# Designing a nanobody against a bacterial cytotoxin

The target is a cytotoxin from bacteria. Both the structures and the binding outcomes described here are computed, with each verdict read from the interface of a predicted structure and none measured in a laboratory.

Target sequence: MKIVRTDAFKKDFEKLPKTIQEKFEKKIILFISNIKHPSLRVKKMKGHKNRWEASIDMFYRFTFEIHQDFYLFRRIGPHDDVLKRL

Starting nanobody, numbered sequentially like the target: QVQLQESGGGLVQAGGSLRLSCAASAALSDFSVIGWYRQAPGKERAAAAAARFDGTTYAADSVKGRFTISRDNAKNTVYLQMNSLKPEDTAVYYCAAERRDNDDLQYWGQGTQVTVSS

Co-folded model of the target and the binder:
């Protein structure tokens, strides 16, 4: 499975604290190898057909879609910001 | 493991202030992040404010400018100063943390009730 990032995701990522950027890079390795890893805390977002969230830590999230041959990463940032900008 | 204990909740009038405390059983430097979630009646827990090991802080849009997080490393305690309180801030407030050496585990306090009356 490949990962595709939206322009919005790329802009969101540039605004993150450096330590959150670094932790995301470690989490993406886990995501590719095992999306069910407990530290990712992947869950489907209520009220949407194809919107999922995963954890960077307790306060930072990213959202994505699952497609046949790729994941689409949509938003990344603090919990409230991500939930507002699906 | 790690214990987190909240205190400072109570009943306060709208426009008032309250300070919550979270005492940790470990040094604050052991946590990658420590902060506060809250759960209003009939709603899911939501992040309110947090402090990270690198000195950065987070605050939800609904509390920005009103809530301030701080720490006392000597007492292993994190504080949430809540100003200009609104009835919408009524919730159980939970201290929550992840350790730097293992983020598979999340630590939670038992919660402290904050009630804001009009």
């Amino acid at each position: 499975m490949k990962i595709v990032r939206t322009d919005a995701f790329k802009k969101d990522f540039e605004k993150l604290p450096k330590t959150i950027q670094e932790k995301f890079e470690k989490k993406i390795i886990l995501f590719i190898s095992n999306i069910k890893h407990p530290s990712l805390r992947v869950k489907k977002m209520k009220g949407h057909k194809n919107r999922w969230e995963a954890s960077i830590d307790m306060f930072y999230r990213f959202t994505f879609e699952i497609h046949q041959d790729f994941y689409l990463f949509r938003r990344i940032g603090p919990h409230d910001d991500v939930l507002k900008r699906l | 493991q790690v214990q987190l204990q909240e205190s400072g909740g109570g009943l306060v009038q709208a426009g008032g202030s309250l300070r919550l405390s979270c005492a940790a059983s470990a040094a604050l430097s052991d946590f990658s992040v420590i902060g506060w979630y809250r759960q209003a009646p009939g709603k899911e827990r939501a992040a309110a404010a947090a402090a990270r090991f690198d000195g950065t802080t987070y605050a939800a849009d609904s509390v920005k400018g009103r809530f301030t997080i701080s720490r006392d490393n000597a007492k292993n305690t994190v504080y949430l100063q809540m100003n200009s309180l609104k009835p919408e801030d009524t919730a159980v407030y939970y201290c929550a943390a992840e350790r730097r050496d293992n983020d598979d585990l999340q630590y939670w306090g038992q919660g402290t009730q904050v009630t804001v009356s009009s």

## CDR loops facing Thr19, Lys23 and Asp57

The first variant carries S32R in CDR1 and D54N in CDR2. Together they are predicted to impair binding, so the starting design remains the incumbent. There, Asp54 hydrogen-bonds to the target's Thr19, and Ser32 sits loosely near its Lys23. The variant has no reliable predicted pose. Placing Arg32 near a lysine probably adds repulsion, but the effect of D54N can't be separated.

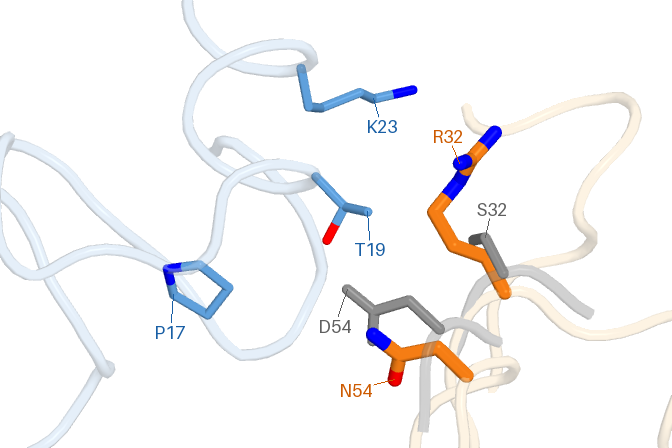
Close-up of S32R and D54N, with old side chains gray, new ones orange and the target's Pro17, Thr19 and Lys23 blue. Each close-up shows one of several predicted models, with close polar atoms joined by dashes; the text goes by what most predictions agree on, which may be fewer bonds.

Next come R52M in CDR2 and A97D in CDR3. This pair is expected to hurt binding badly, and the incumbent stays. Arg52 packs on the target's Ile20 and forms a salt bridge with Asp57; Ala97 lies near Met58. The new contacts can't be read with confidence. Methionine has no charge to offer Asp57, a likely part of the loss, though A97D may contribute.

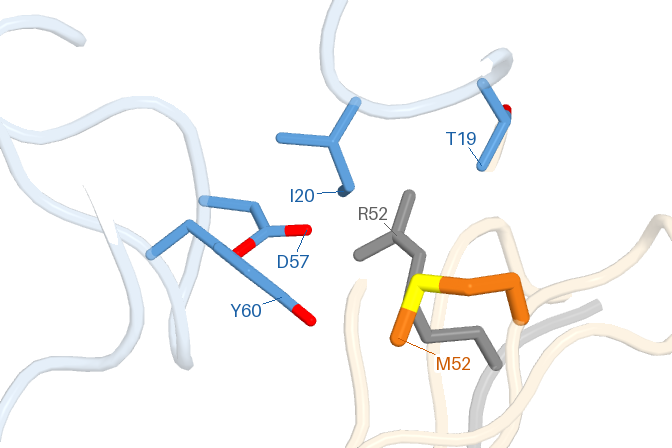
Close-up of R52M, with the target's Thr19, Ile20, Asp57 and Tyr60.

Now V33I in CDR1 joins D103Q in CDR3. The variant is predicted to impair binding and is set aside. In the incumbent, Val33 packs on the target's Phe59, while Asp103 forms salt bridges with Lys23 and Lys27. Glutamine is neutral and can't keep those salt bridges. Whether that loss matters more than the reshaped Val33 is unclear, as the model doesn't settle on a pose.

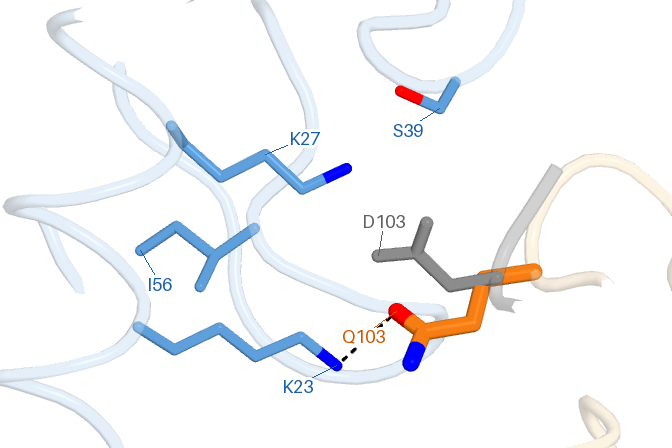
Close-up of D103Q, with the target's Lys23, Lys27, Ser39 and Ile56.

The following variant combines R52W with D103P. It is predicted to improve binding and becomes the incumbent. Trp52 spreads over the target's Thr19, Ile20, Phe59 and Tyr60, and hydrogen-bonds to Asp57. Pro103 touches nothing steadily, so Asp103's salt bridges are gone, as is Asp54's hydrogen bond to Thr19. Ser32 gains one to Lys23. The broad aromatic surface of tryptophan probably outweighs the lost charge pairs, although the two edits are not tested apart.

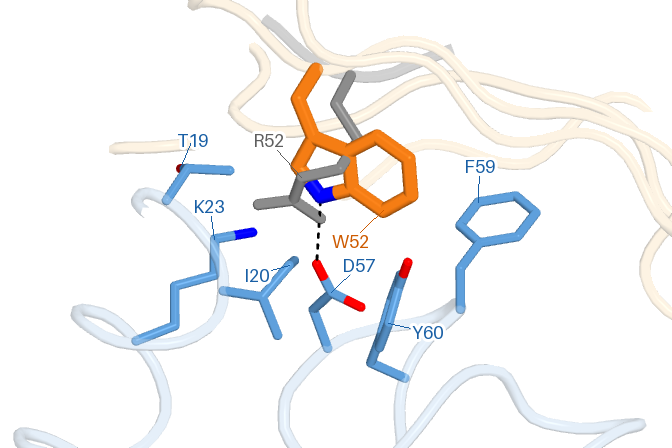
Close-up of R52W, with the target's Thr19, Ile20, Lys23, Asp57, Phe59 and Tyr60.

F53S in CDR2 and R100S in CDR3 are tried together. Binding is again predicted to improve, and both edits are carried forward. Neither position has a steady target contact before or after. The only recorded gain is Val33 packing on the target's Asp57, so the contacts don't really explain the result.

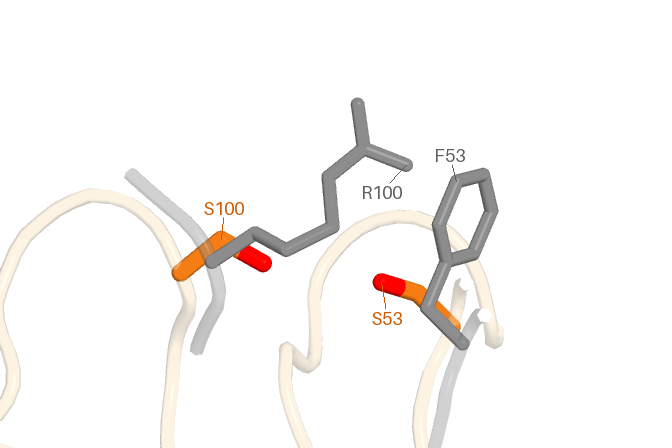
Close-up of F53S and R100S, with no target residue close enough to be drawn.

## The surface around Phe59

V33L and G35A both fall in CDR1. This variant is expected to hurt binding severely, leaving the incumbent in place. Val33 packs on the target's Asp57 and Phe59, and Gly35 lies close to Phe59. Both edits add bulk, so crowding is a fair inference, but there is no trustworthy pose to confirm it.

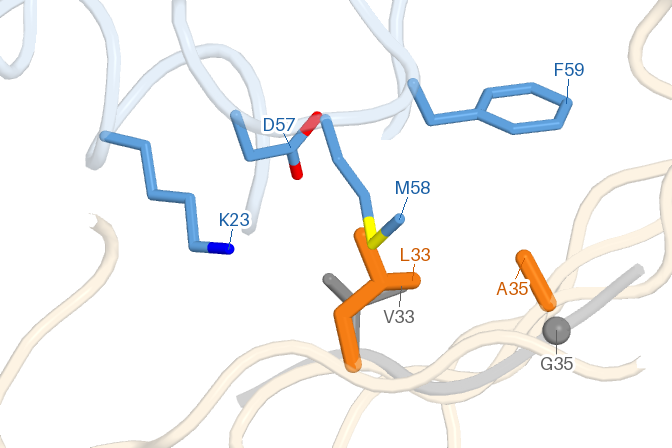
Close-up of V33L and G35A, with the target's Lys23, Asp57, Met58 and Phe59.

V33Y is then paired with A50N in CDR2. Binding is predicted to be far worse, and the incumbent holds. Val33 and Ala50 are both small, nonpolar side chains packed on the target's Phe59. Tyrosine is much larger and asparagine is polar, so either could disturb that packing. The variant's own contacts remain uncertain.

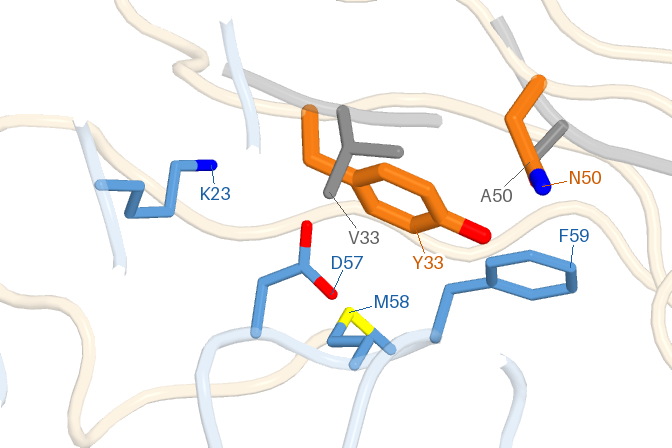
Close-up of V33Y and A50N, with the target's Lys23, Asp57, Met58 and Phe59.

## Pro17, His37 and Arg41

Here three edits arrive at once: T56V in CDR2, with D101G and Q106E in CDR3. They are predicted to improve binding and form the new incumbent. Gln106 hydrogen-bonds to the target's Arg41; Glu106 replaces that with a salt bridge and still packs on Arg41 and Met58. Val56 keeps Pro17 but leaves Thr19, and Gly101 comes near Ser39. Elsewhere, Asp54 regains its hydrogen bond to Thr19, Glu98 pairs with Arg41, and Asn102 hydrogen-bonds to His37. Negative charge facing Arg41 is a plausible source of the gain, but no variant isolates it.

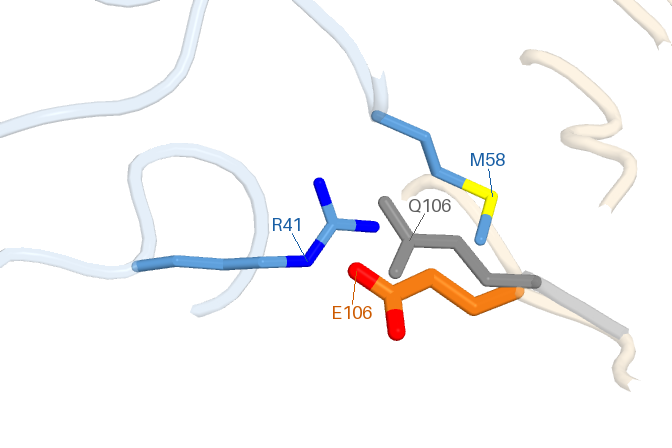
Close-up of Q106E, with the target's Arg41 and Met58.

V33A, G101D and E106D follow. The set is expected to hurt binding greatly, so it is dropped. Alanine offers less surface to the target's Phe59 than Val33 does, and aspartate is shorter than Glu106, which holds Arg41. G101D restores the starting residue. Reduced packing and reach may both count, but the pose is too uncertain to divide the blame.

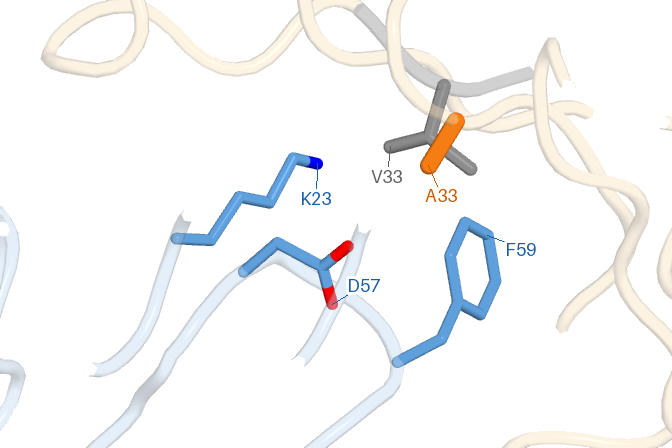
Close-up of V33A, with the target's Lys23, Asp57 and Phe59.

The next variant changes D54Y and V56N in CDR2 and E98N in CDR3. It is predicted to impair binding strongly, and the incumbent survives. Asp54 hydrogen-bonds to the target's Thr19, and Val56 packs on Pro17. Glu98 forms a salt bridge with Arg41 and hydrogen-bonds to the backbone of Met58, despite lying near like-charged Asp57. Neutral asparagine can't make that salt bridge, a likely cost among three changes whose new contacts are unresolved.

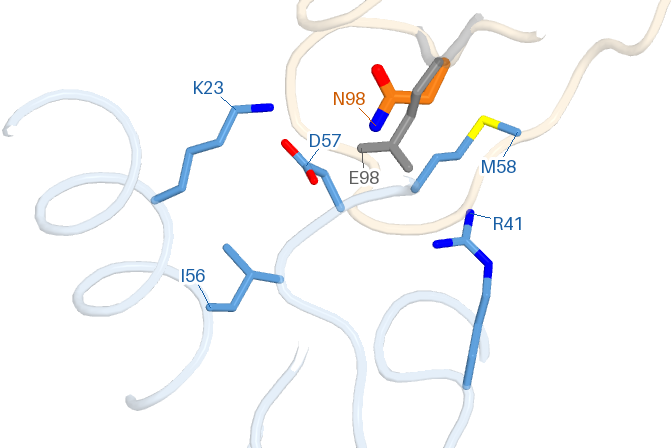
Close-up of E98N, the variant laid onto the earlier design's pose, with the target's Lys23, Arg41, Ile56, Asp57 and Met58.

V56A is combined with S100R and N102D in CDR3. Binding is expected to suffer heavily, and the incumbent is unchanged. Ala56 still packs on the target's Pro17, and Arg100 touches nothing steadily. Asp102, however, loses the hydrogen bond to His37. Asp104 also gives up its salt bridge with Lys27 and its backbone hydrogen bond to Ser39, while Glu98 gains a salt bridge with Lys23. The weakened CDR3 contacts fit the result without identifying one responsible edit.

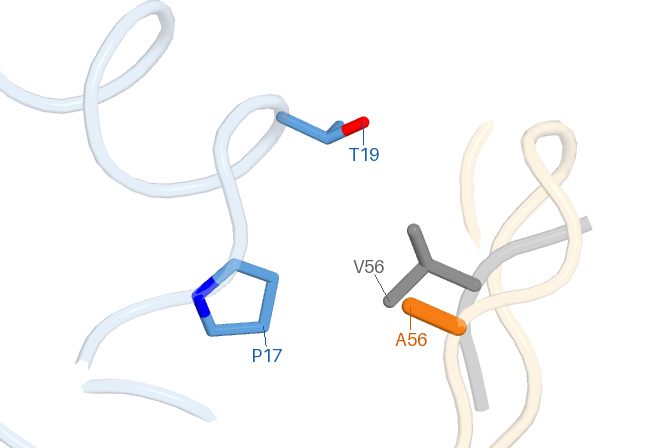
Close-up of V56A, with the target's Pro17 and Thr19.

## From Pro78 across to Lys27

Y58H in CDR2 and A97T in CDR3 are next. They are predicted to make binding far worse, so neither is kept. Locally little changes: His58 still packs on the target's Pro78, and Thr97 still sits near Met58. The losses lie elsewhere, in Glu98's salt bridge with Arg41, Asn102's hydrogen bond to His37 and Asp104's salt bridge with Lys27. Why these edits would disturb them is not evident.

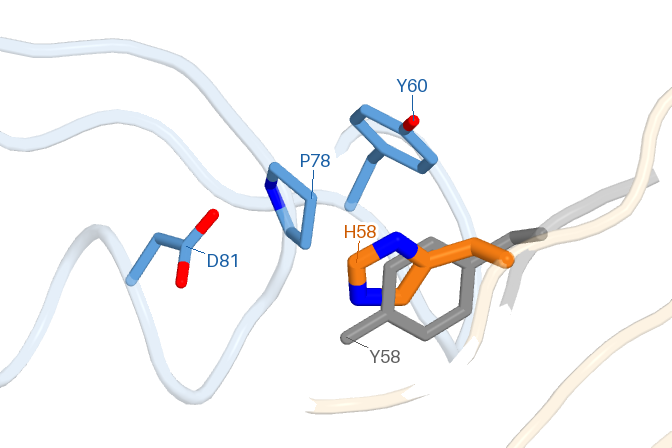
Close-up of Y58H, with the target's Tyr60, Pro78 and Asp81.

V56I now appears with G101S and Y107I in CDR3. The trio is expected to hurt binding sharply, and the incumbent remains. Ile56 actually adds packing on the target's Ile20 to that on Pro17. Meanwhile Ser101 loses its proximity to Ser39, Trp52 leaves Thr19, and the contacts of Asn102 with His37 and Asp104 with Lys27 disappear. The extra greasy contact evidently doesn't compensate in this combination.

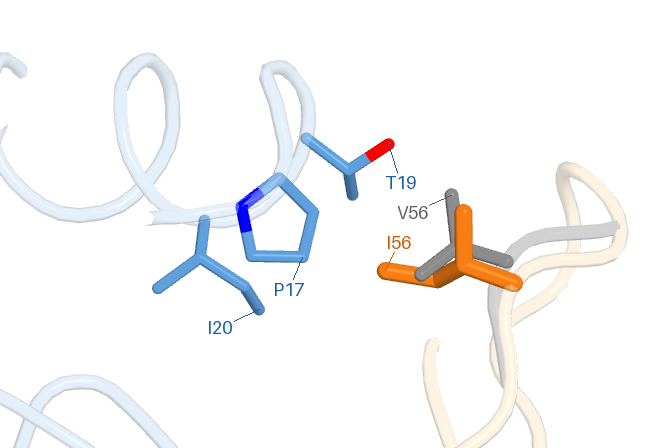
Close-up of V56I, with the target's Pro17, Thr19 and Ile20.

D54Y returns, this time with D104L in CDR3. Binding is predicted to drop greatly, and the incumbent stands. Asp104 forms a salt bridge with the target's Lys27, packs on Ser39 and hydrogen-bonds to it through its backbone. Uncharged leucine can't pair with Lys27, which probably hurts. Losing Asp54 beside Thr19 may matter too, and no dependable pose separates them.

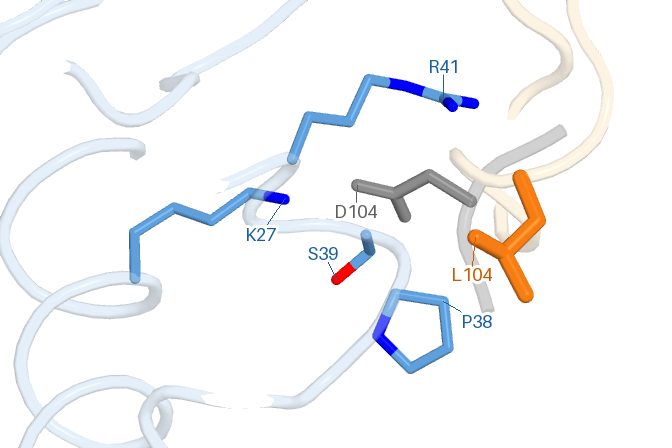
Close-up of D104L, with the target's Lys27, Pro38, Ser39 and Arg41.

W52Y, V56A and N102D form another variant. It is predicted to impair binding, though less drastically than many others, and is not adopted. Tyr52 keeps the hydrogen bond to the target's Asp57 and packing on Ile20 and Tyr60, but leaves Thr19 and Phe59. Ala56 stays on Pro17, and Asp102 keeps its hydrogen bond to His37. Tyrosine's smaller aromatic surface is a reasonable, unisolated explanation.

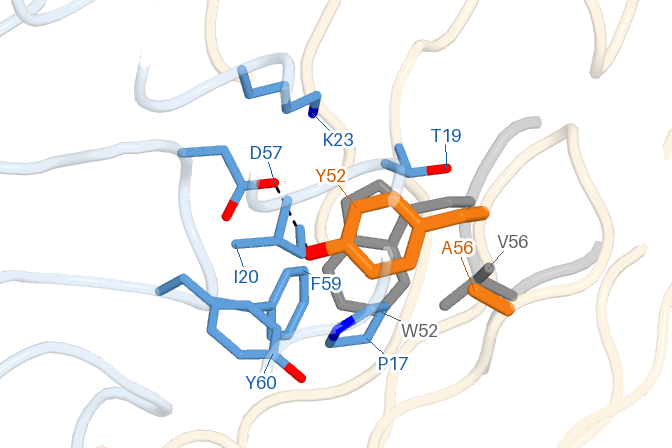
Close-up of W52Y and V56A, with the target's Pro17, Thr19, Ile20, Lys23, Asp57, Phe59 and Tyr60.

## Phe59, Met58 and the Ser39 edge

V33E is tried alongside E106D. The pair is expected to hurt binding severely, and the incumbent persists. Val33 packs on the target's Phe59 beside Asp57, where a glutamate would bring like charge and lose nonpolar character. E106D again shortens the side chain facing Arg41. The new arrangement is not predicted confidently.

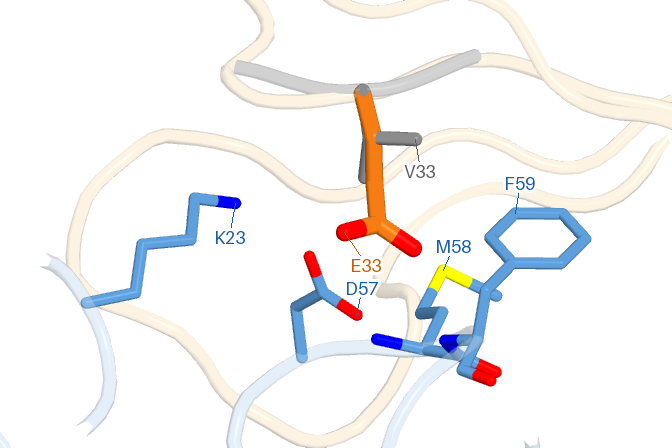
Close-up of V33E, the variant laid onto the earlier design's pose, with the target's Lys23, Asp57, Met58 and Phe59.

G35L in CDR1 meets A96S in CDR3. Predicted binding is far worse, and both edits are discarded. Gly35 lies near the target's Phe59, and Ala96 packs on Met58. Leucine is far bulkier than glycine, so crowding is the likelier problem, but serine's polarity could add to it. No firm pose decides the matter.

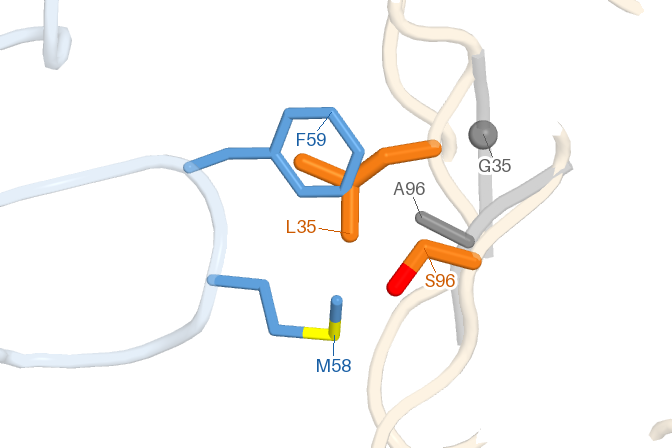
Close-up of G35L and A96S, the variant laid onto the earlier design's pose, with the target's Met58 and Phe59.

S32N and D104T are the edits in this variant. They are expected to hurt binding greatly, so the incumbent keeps its place. Asn32 stays near the target's Lys23 but loses Ser32's hydrogen bond. Thr104 packs on Pro38 and Ser39, yet gives up the salt bridge with Lys27 and the backbone hydrogen bond to Ser39. Losing the negative charge at 104 probably contributes.

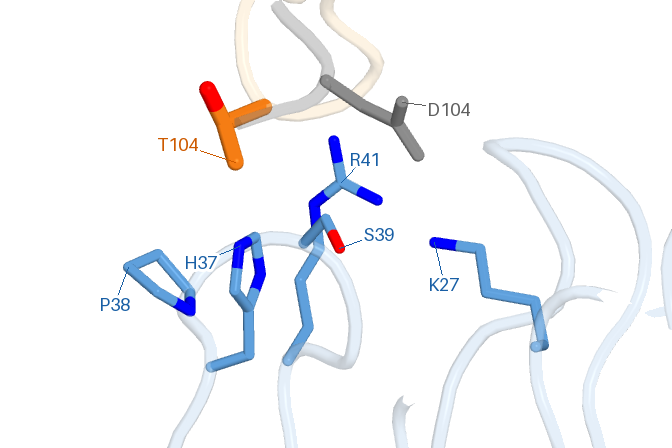
Close-up of D104T, with the target's Lys27, His37, Pro38, Ser39 and Arg41.

The overall best is therefore the incumbent formed by T56V, D101G and Q106E on top of R52W, D103P, F53S and R100S. It is predicted to bind far better than the starting design.

Final design: QVQLQESGGGLVQAGGSLRLSCAASAALSDFSVIGWYRQAPGKERAAAAAAWSDGVTYAADSVKGRFTISRDNAKNTVYLQMNSLKPEDTAVYYCAAERSGNPDLEYWGQGTQVTVSS

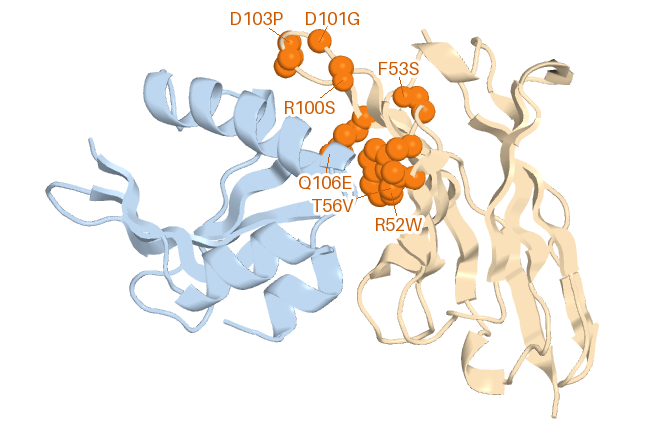
The whole final complex, with the target pale blue, the binder pale orange and the side chains that differ from the start shown as orange spheres.

## What this target wants from a binder

The predictions favor a small, nonpolar center against the target's Phe59 and Met58. Position 33 does best as valine: every larger, smaller or charged replacement tried there sits in a losing variant, always with a partner edit. Keeping Gly35, Ala50 and Ala96 is the safer choice, with the same caveat.

At position 52, a broad aromatic is favored. Tryptophan covers Thr19, Ile20, Phe59 and Tyr60 while hydrogen-bonding to Asp57; tyrosine and methionine appear only in losing combinations. Nearby, Asp54 suits Thr19, and valine at 56 suits Pro17, though more packing at 56 doesn't guarantee a better prediction.

In CDR3, negative charge is favored where it meets the target's basic residues: Glu98 and Glu106 at Arg41, and Asp104 at Lys27. Charge is not needed everywhere, since Asp103 gives way to proline in an improved variant. Asn102 is worth keeping for His37, as is Ser32 for Lys23.

What to avoid, then, is bulk or charge against Phe59, positive charge beside Lys23, and neutral replacements for the acids facing Arg41 and Lys27. Most edits were tested in company, so these remain predicted preferences, not proven rules.